# Reshaping a nanobody against a Fusobacterium DUF4258 protein

The binder, a 113-residue nanobody, covers a largely helical patch on a DUF4258 domain-containing protein from Fusobacterium, along with the target's N-terminus and a nearby loop. All structures and outcomes here are computed, and none is measured.

Target, possibly one domain of the full protein: MANIFTTRRIREELDLRNLACVVGTILRNENKEDIDDLQIFNLQETTMINKQEVPERIEQIPLGYKNNQKCSVWAVKSIDPTYGEVWTIMYPSEY

Starting binder: EVQLVESGGGVVQPGGSLRLSCVASRIDVSLGVMAWYRQTPGNQRDWLATIVSGGTTFYADSVKGRFTVSRDNAKNTVYLQMNSLRPEDTALYYCRDVLGNYWGQGTLVTVSS

Predicted complex (target, then binder):
């Protein structure tokens, strides 16, 4: 079970409902087999596209609200010396 | 300090139902990510269900269709409605404030004949 971290830009800029959907999907995905260490989230008006490259997967997830903040967000799994396995939520430009 | 208090656990026969409650203090359950987990002895905590600030819910495949997560914002409480319970659902059930990384103490559910 991994901890969830966010970059400063994510904490300051990303709509909380969008962040919550990203986090909810990460937690669900940890329950699945063959989860890539990079999870890609494309936030659209009413849906979020979650995808990974290896193995290739793509899924549409309804947001449940009208999103005014269309953007791409990544979650990257890594090992933190203090906290162990962590997912860090970031914009792609912060990778 | 943030506190999460689970309740509603107990002993129930297979096929039965229980509703768990998680009452939060010093956080607003409507503004973040609240999740339910369960744990059996000697194992890691298993994620079961999540409710996010927009109201969207997520479920583990093992409980989808049997468990429902919901919340009552006025009572600052998150619920887990558990139906069609099976012996393998026997566990200690926890709620979690995911972004703050706060956990409750757990409530025990035993499903046995």
């Amino acid at each position: 079970m991994a901890n969830i971290f966010t970059t400063r830009r994510i904490r300051e800029e990303l709509d909380l409902r969008n962040l919550a959907c990203v986090v909810g999907t990460i937690l669900r995905n940890e329950n699945k087999e063959d989860i890539d260490d990079l999870q890609i989230f494309n936030l659209q008006e009413t849906t979020m596209i979650n995808k990974q490259e290896v193995p290739e997967r793509i899924e549409q997830i309804p947001l449940g609200y009208k999103n005014n903040q269309k953007c791409s967000v990544w979650a990257v799994k890594s090992i933190d010396p203090t906290y162990g396995e962590v997912w860090t939520i970031m914009y792609p430009s912060e990778y | 300090e943030v506190q999460l208090v689970e309740s509603g656990g107990g002993v129930v026969q297979p096929g039965g139902s229980l509703r768990l409650s998680c009452v939060a203090s010093r956080i607003d359950v409507s503004l973040g990510v609240m999740a339910w987990y369960r744990q059996t002895p000697g194992n890691q905590r298993d994620w079961l269900a999540t409710i996010v600030s927009g109201g969207t819910t997520f479920y583990a495949d093992s409980v989808k269709g049997r468990f429902t997560v919901s919340r009552d914002n006025a009572k600052n409480t998150v619920y887990l409605q558990m139906n069609s319970l099976r012996p393998e659902d026997t566990a200690l059930y926890y709620c979690r404030d995911v972004l703050g990384n706060y956990w409750g103490q757990g409530t025990l559910v035993t499903v046995s004949s």

Numbering runs sequentially along each chain, not by an antibody scheme. Initially, binder V33, V52, F58, V98 and L99 lie against the target's helical surface between A20 and R28. Framework W47 meets target R28 and N31, while Y37 and W103 meet target M1.

Every change is made in the binder, on the best design so far, called the incumbent.

## 1. G54H

G54 in CDR2 only grazes target R17, G64 and Y65. What does a histidine do here?

Result: Computed binding stays about level, and the starting design remains the incumbent. H54 packs against target R17 and Y65 and hydrogen-bonds to the L63 backbone. Binder R45 gains target M1 while binder F58 loses target I61, so gains and losses may cancel.

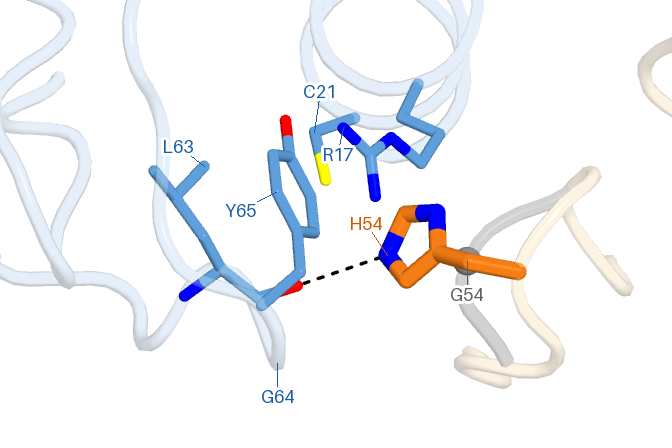
G54H beside target R17, L63 and Y65, with the old side chain gray, the new one orange and target residues blue. Dashes in these pictures mark polar contacts in a single prediction; only those that persist from model to model count as bonds in the text.

## 2. L31R/T56K

L31 in CDR1 brushes target L16, and T56 in CDR2 hydrogen-bonds to the backbone of target L63. How do two long, positive side chains fare?

Result: The modelled interaction gets stronger, making this the incumbent. R31 packs on target L16, and K56 bonds to the target's P62 backbone instead. Binder R96 gains a hydrogen bond to target N3, binder L99 meets target L19, and binder F58 loses target I61. Longer reach may help, but neither change can be credited separately.

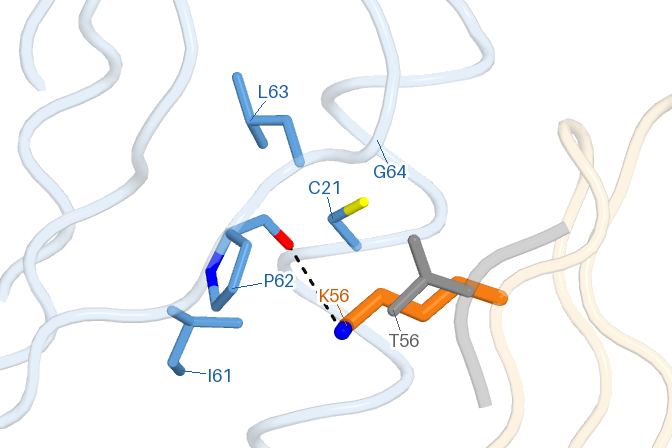
T56K near target I61, P62 and L63.

## 3. V52W

V52 in CDR2 rests on target A20. What happens when tryptophan takes its place?

Result: Computed binding goes down sharply, and no reliable pose emerges. A valine lying against an alanine suggests a close fit, which probably leaves too little room for an indole ring.

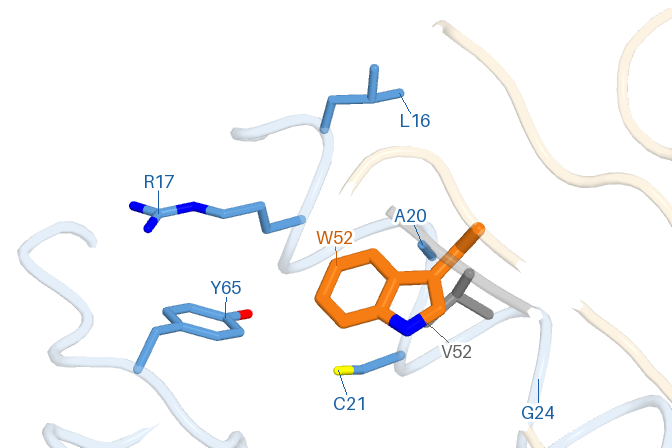
V52W among target R17, A20, C21 and G24.

## 4. K56N

K56 hydrogen-bonds to the backbone of target P62. Does it matter if this residue becomes a shorter, neutral asparagine?

Result: The prediction is essentially a tie, so K56 stays. N56 bonds to the backbone at target P62 and L63, suggesting that a neutral hydrogen-bonding group serves as well as a charged one.

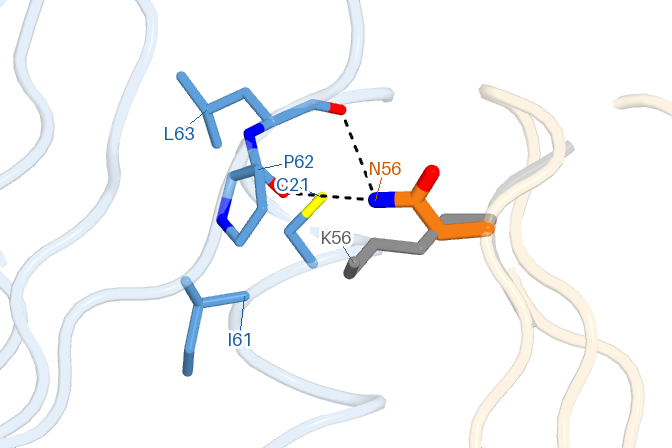
K56N beside target P62 and L63.

## 5. L99D

L99 in CDR3 packs against target L19. How does the site respond to aspartate?

Result: The change is predicted to diminish binding greatly, leaving the complex without a dependable pose. A carboxylate is costly to strip of water, and this hydrophobic spot probably offers nothing in return.

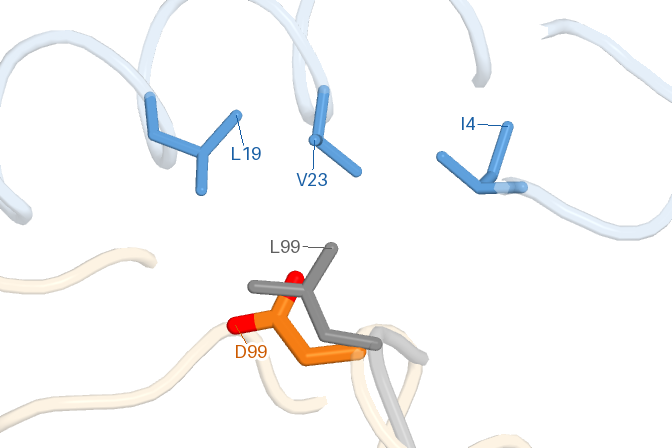
L99D laid onto the incumbent's pose, near target I4, L19 and V23.

## 6. S53G/F58Y

In CDR2, S53 lightly touches target L16, R17 and A20, while F58 packs on target G24 and R28. What comes of removing one hydroxyl-bearing side chain and adding a hydroxyl to the ring?

Result: This variant comes out behind in the prediction. G53 only skims target A20. Y58 keeps target G24 and bonds to the C21 backbone but loses R28, and binder L99 loses target L19. The lost packing may outweigh the new bond, with either change possibly responsible.

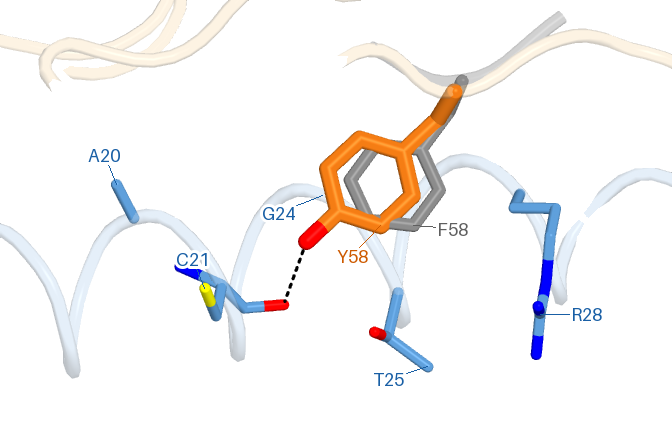
F58Y near target C21, G24 and R28.

## 7. F58Y/L99W

F58 lies on target G24 and R28, and L99 on target L19. What if the binder has tyrosine and tryptophan at these sites?

Result: The modelled interaction gets much weaker, with no trustworthy placement. Y58 still allowed a pose in variant 6, so crowding by W99 is a plausible cause, though it is not tested alone.

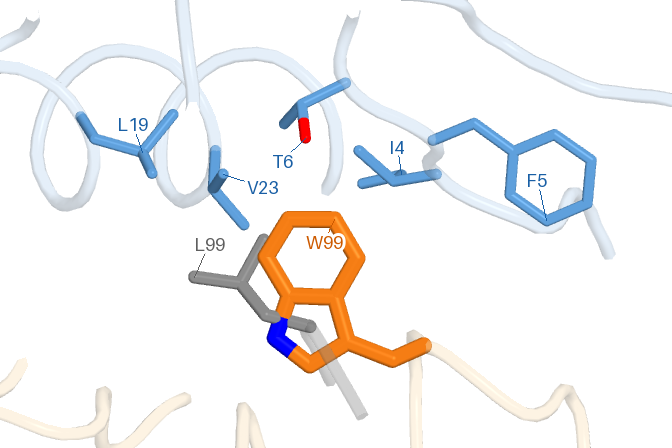
L99W among target I4, L19 and V23.

## 8. V52L/L99F

V52 touches target A20 and L99 touches target L19. How does a moderate enlargement of both play out?

Result: Computed binding goes down steeply. L52 adds target C21, F99 adds target V23, and binder N101 bonds to target N3. However, the binder loses V33's contact with target V23, F58's with R28 and R96's bond to N3. The extra bulk may shift the binder at its neighbours' expense.

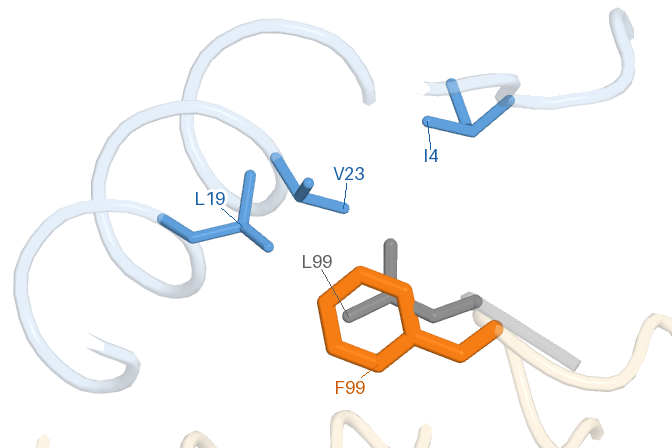
L99F beside target I4, L19 and V23.

## 9. R96W/L99I

In CDR3, R96 hydrogen-bonds to target N3 and L99 packs on target L19. What follows from an aromatic ring at the first and a leucine isomer at the second?

Result: The pair falls far behind in the prediction and yields no convincing pose. Tryptophan may be unable to replace arginine's polar contact, and isoleucine branches closer to the backbone than leucine. Their effects cannot be separated.

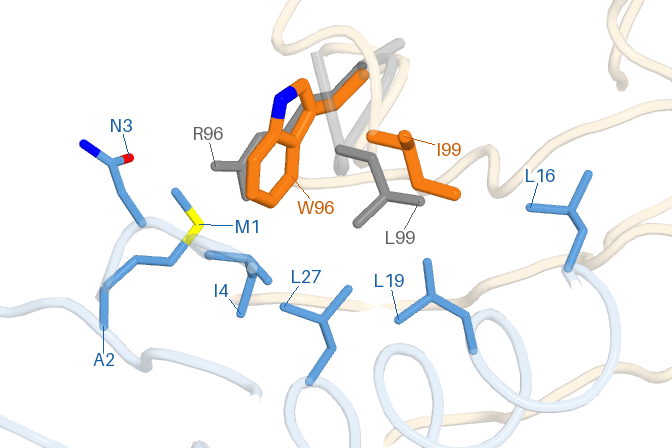
R96W/L99I near target N3, I4 and L19.

## 10. V33R/V52L

V33 in CDR1 packs on target A20 and V23, and V52 shares A20. How do arginine and leucine suit this spot?

Result: Together they are predicted to diminish binding severely, and the pose becomes uncertain. Arginine probably brings excess bulk and charge to a nonpolar surface, but L52 also appears in variant 8 and may share the blame.

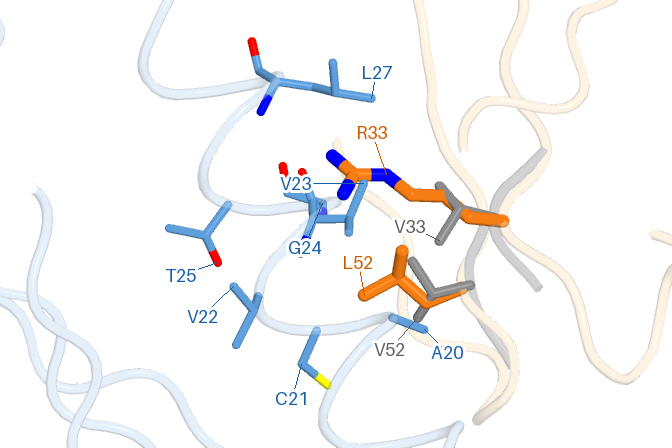
V33R/V52L laid onto the incumbent's pose, near target A20, V23 and G24.

## 11. R96E

R96 hydrogen-bonds to target N3. What does reversing its charge do?

Result: The modelled interaction gets far weaker, with no reliable arrangement of the chains. Glutamate is shorter and cannot donate hydrogen bonds as arginine does. Position 96 evidently matters, although reach and charge remain entangled.

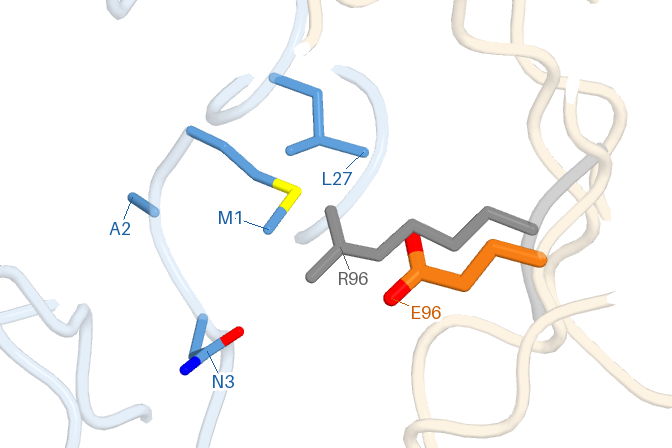
R96E near target M1, A2 and N3.

## 12. L99V

L99 leans on target L19. How does valine, smaller but still hydrophobic, compare?

Result: Computed binding goes down. V99 loses target L19 and only brushes I4 and V23. Hydrophobicity alone seems insufficient, since valine probably lacks the reach to fill this site.

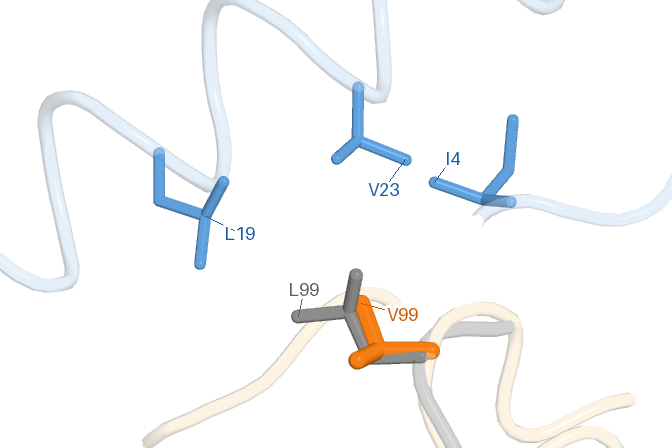
L99V beside target I4, L19 and V23.

## 13. N101R

N101 in CDR3 makes slight contact with target N3. What difference does arginine make?

Result: The modelled interaction holds roughly steady, so N101 is kept. R101 packs on target N3 and F5, but any benefit may be offset by the cost of ordering a flexible side chain.

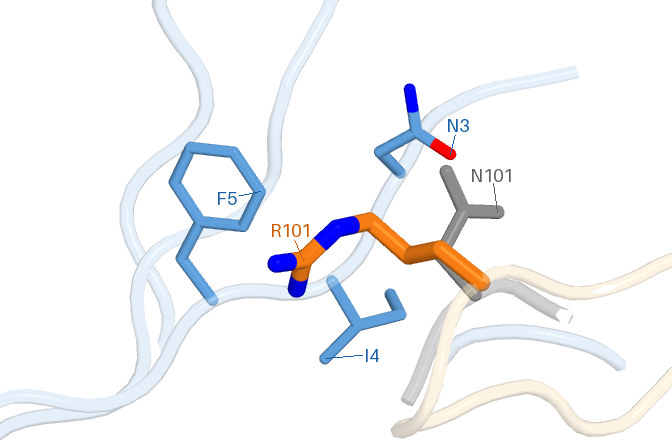
N101R near target N3, I4 and F5.

## 14. G54S

In the incumbent, G54 just grazes target R17. What is the effect of serine?

Result: The change is predicted to boost binding and joins the incumbent. S54 packs against target Y65. Histidine also reached Y65, on the starting design, without a gain, so that contact is not the whole explanation. Serine may steady the loop while adding little bulk.

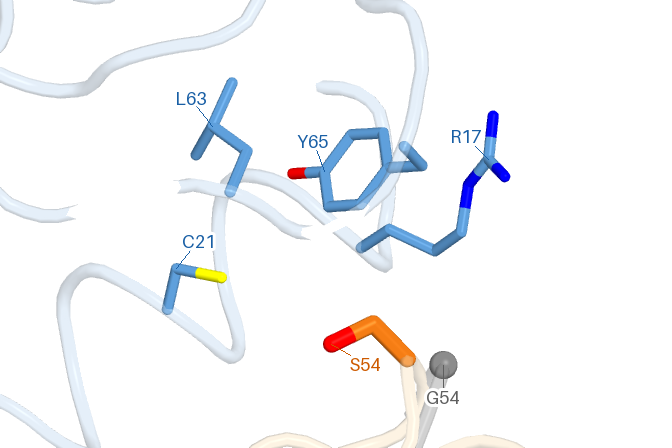
G54S near target R17, L63 and Y65.

## 15. V33M/S53K

V33 sits on target A20 and V23, while S53 skims target L16, R17 and A20. Where does lengthening both lead?

Result: Computed binding goes down by a wide margin, and no credible pose remains. Methionine may crowd the helix, and lysine may be repelled by target R17. Neither explanation is tested separately.

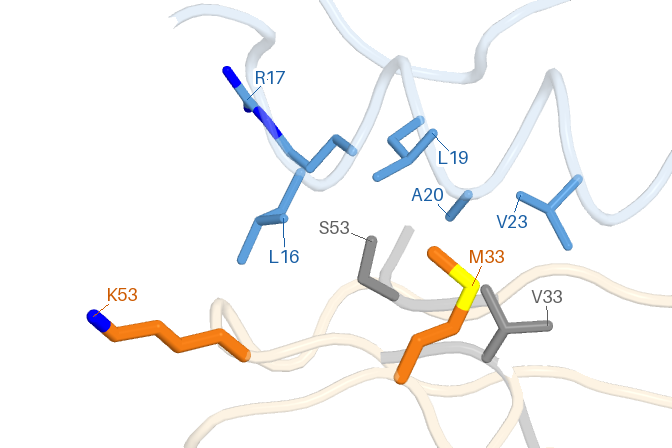
V33M/S53K near target L16, R17, A20 and V23.

## 16. S53I

S53 has only glancing contact with target L16, R17 and A20. How does isoleucine fare?

Result: It comes out ahead in the prediction and is carried forward. I53 packs against those same residues, although binder F58 loses a contact with target T25. The branched hydrocarbon probably fills space that serine left open, against leucine, alanine and the nonpolar stem of arginine.

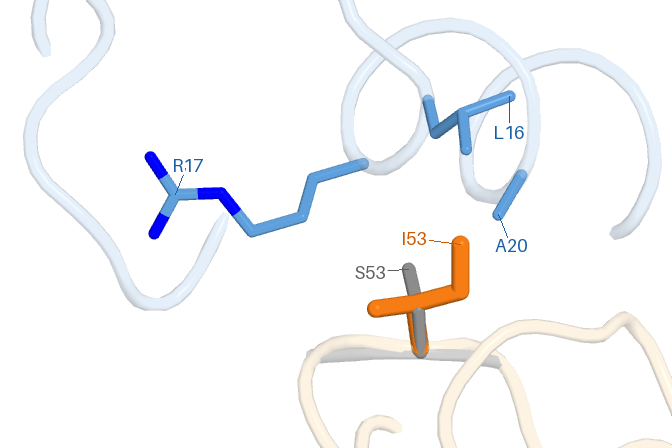
S53I beside target L16, R17 and A20.

## 17. T50L

T50 in CDR2 lies at the edge of contact with target G24 and L27. What does leucine do here?

Result: The modelled interaction gets markedly weaker. L50 packs on target G24 and L27, but binder K56 loses its bond to the target's P62 backbone. Leucine may act as a wedge, holding CDR2 away from its other partners.

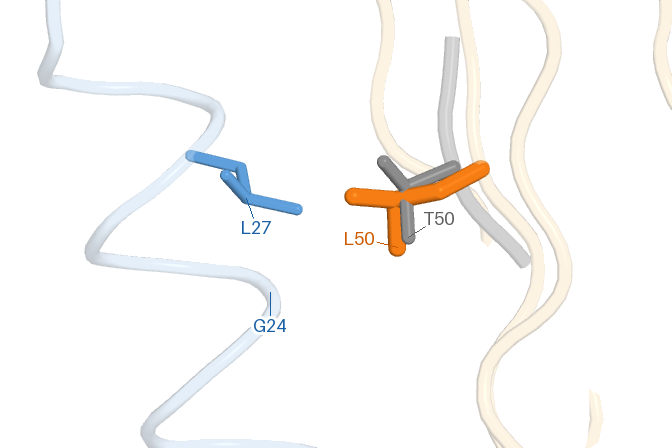
T50L beside target G24 and L27.

## 18. I53M

I53 packs on target L16, R17 and A20. How does unbranched methionine compare?

Result: Methionine is predicted to diminish binding, so I53 stays. M53 touches the same target residues, and the contacts do not explain the difference. Isoleucine's greater rigidity may contribute.

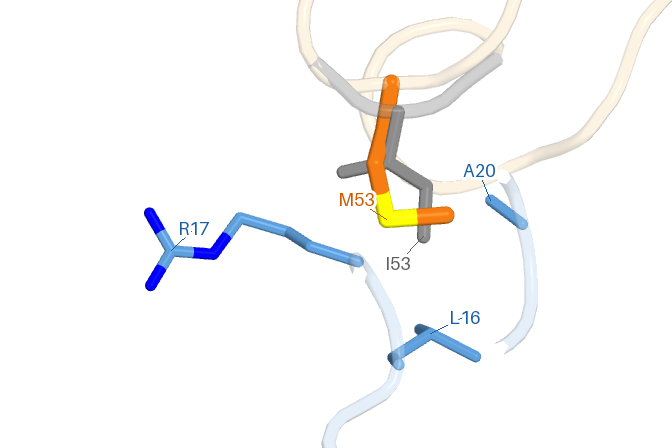
I53M beside target L16, R17 and A20.

## 19. I53S/K56T

I53 lies against target L16, R17 and A20, and K56 bonds to the target's P62 backbone. What happens when both return to their starting identities?

Result: The variant comes out far behind in the prediction. S53 again only skims its neighbours, and T56 bonds to the target's L63 backbone. Variant 16 implicates the loss of isoleucine. The size of the drop suggests that threonine also costs something, though this is not isolated.

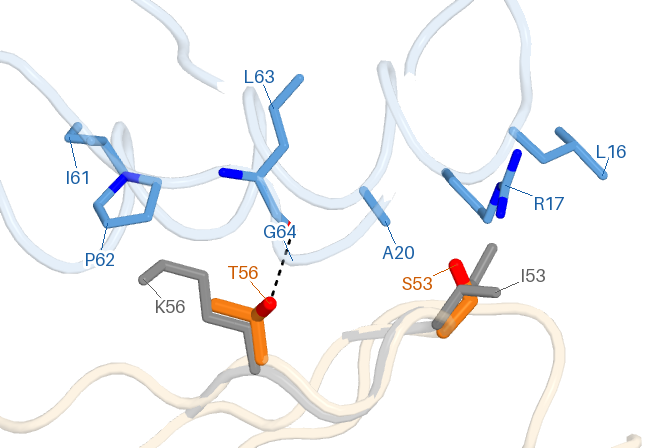
I53S/K56T near target L16, R17, A20, P62 and L63.

## The final design and what the target wants

The best design is variant 16, carrying L31R/S53I/G54S/T56K. Its computed binding is far stronger than the starting design's, and its interface is predicted with confidence.

Final binder: EVQLVESGGGVVQPGGSLRLSCVASRIDVSRGVMAWYRQTPGNQRDWLATIVISGKTFYADSVKGRFTVSRDNAKNTVYLQMNSLRPEDTALYYCRDVLGNYWGQGTLVTVSS

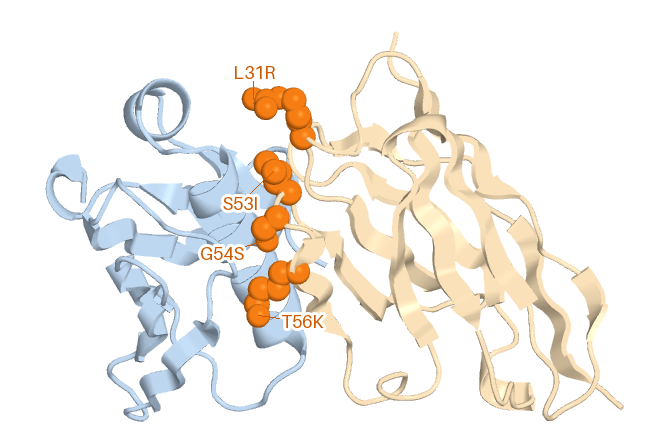
The final complex, with the target pale blue, the binder pale orange and side chains that differ from the start as orange spheres.

The predictions favor a close hydrophobic fit along the target's helical surface. That means compact binder V33 and V52 over target A20, branched I53 against L16, R17 and A20, and L99 on L19. Binder F58 covers target G24 and R28. Binder W47 and V98 on target L27, and Y37, R45 and W103 on target M1, complete the packing, though none of these is varied.

Around this core, the predictions favor binder R96 bonding to target N3, a small serine at binder position 54 beside target Y65, and lysine or asparagine at binder position 56 bonding to the target's P62 backbone. R31 is retained, but its own contribution is unknown.

They disfavor tryptophan at binder position 52, leucine at 50, glutamate at 96, and aspartate or valine at 99. Larger residues at 33 and 99 also look risky, though they appear only in pairs. Added contacts seem to pay in the model only when the rest of the interface stays seated.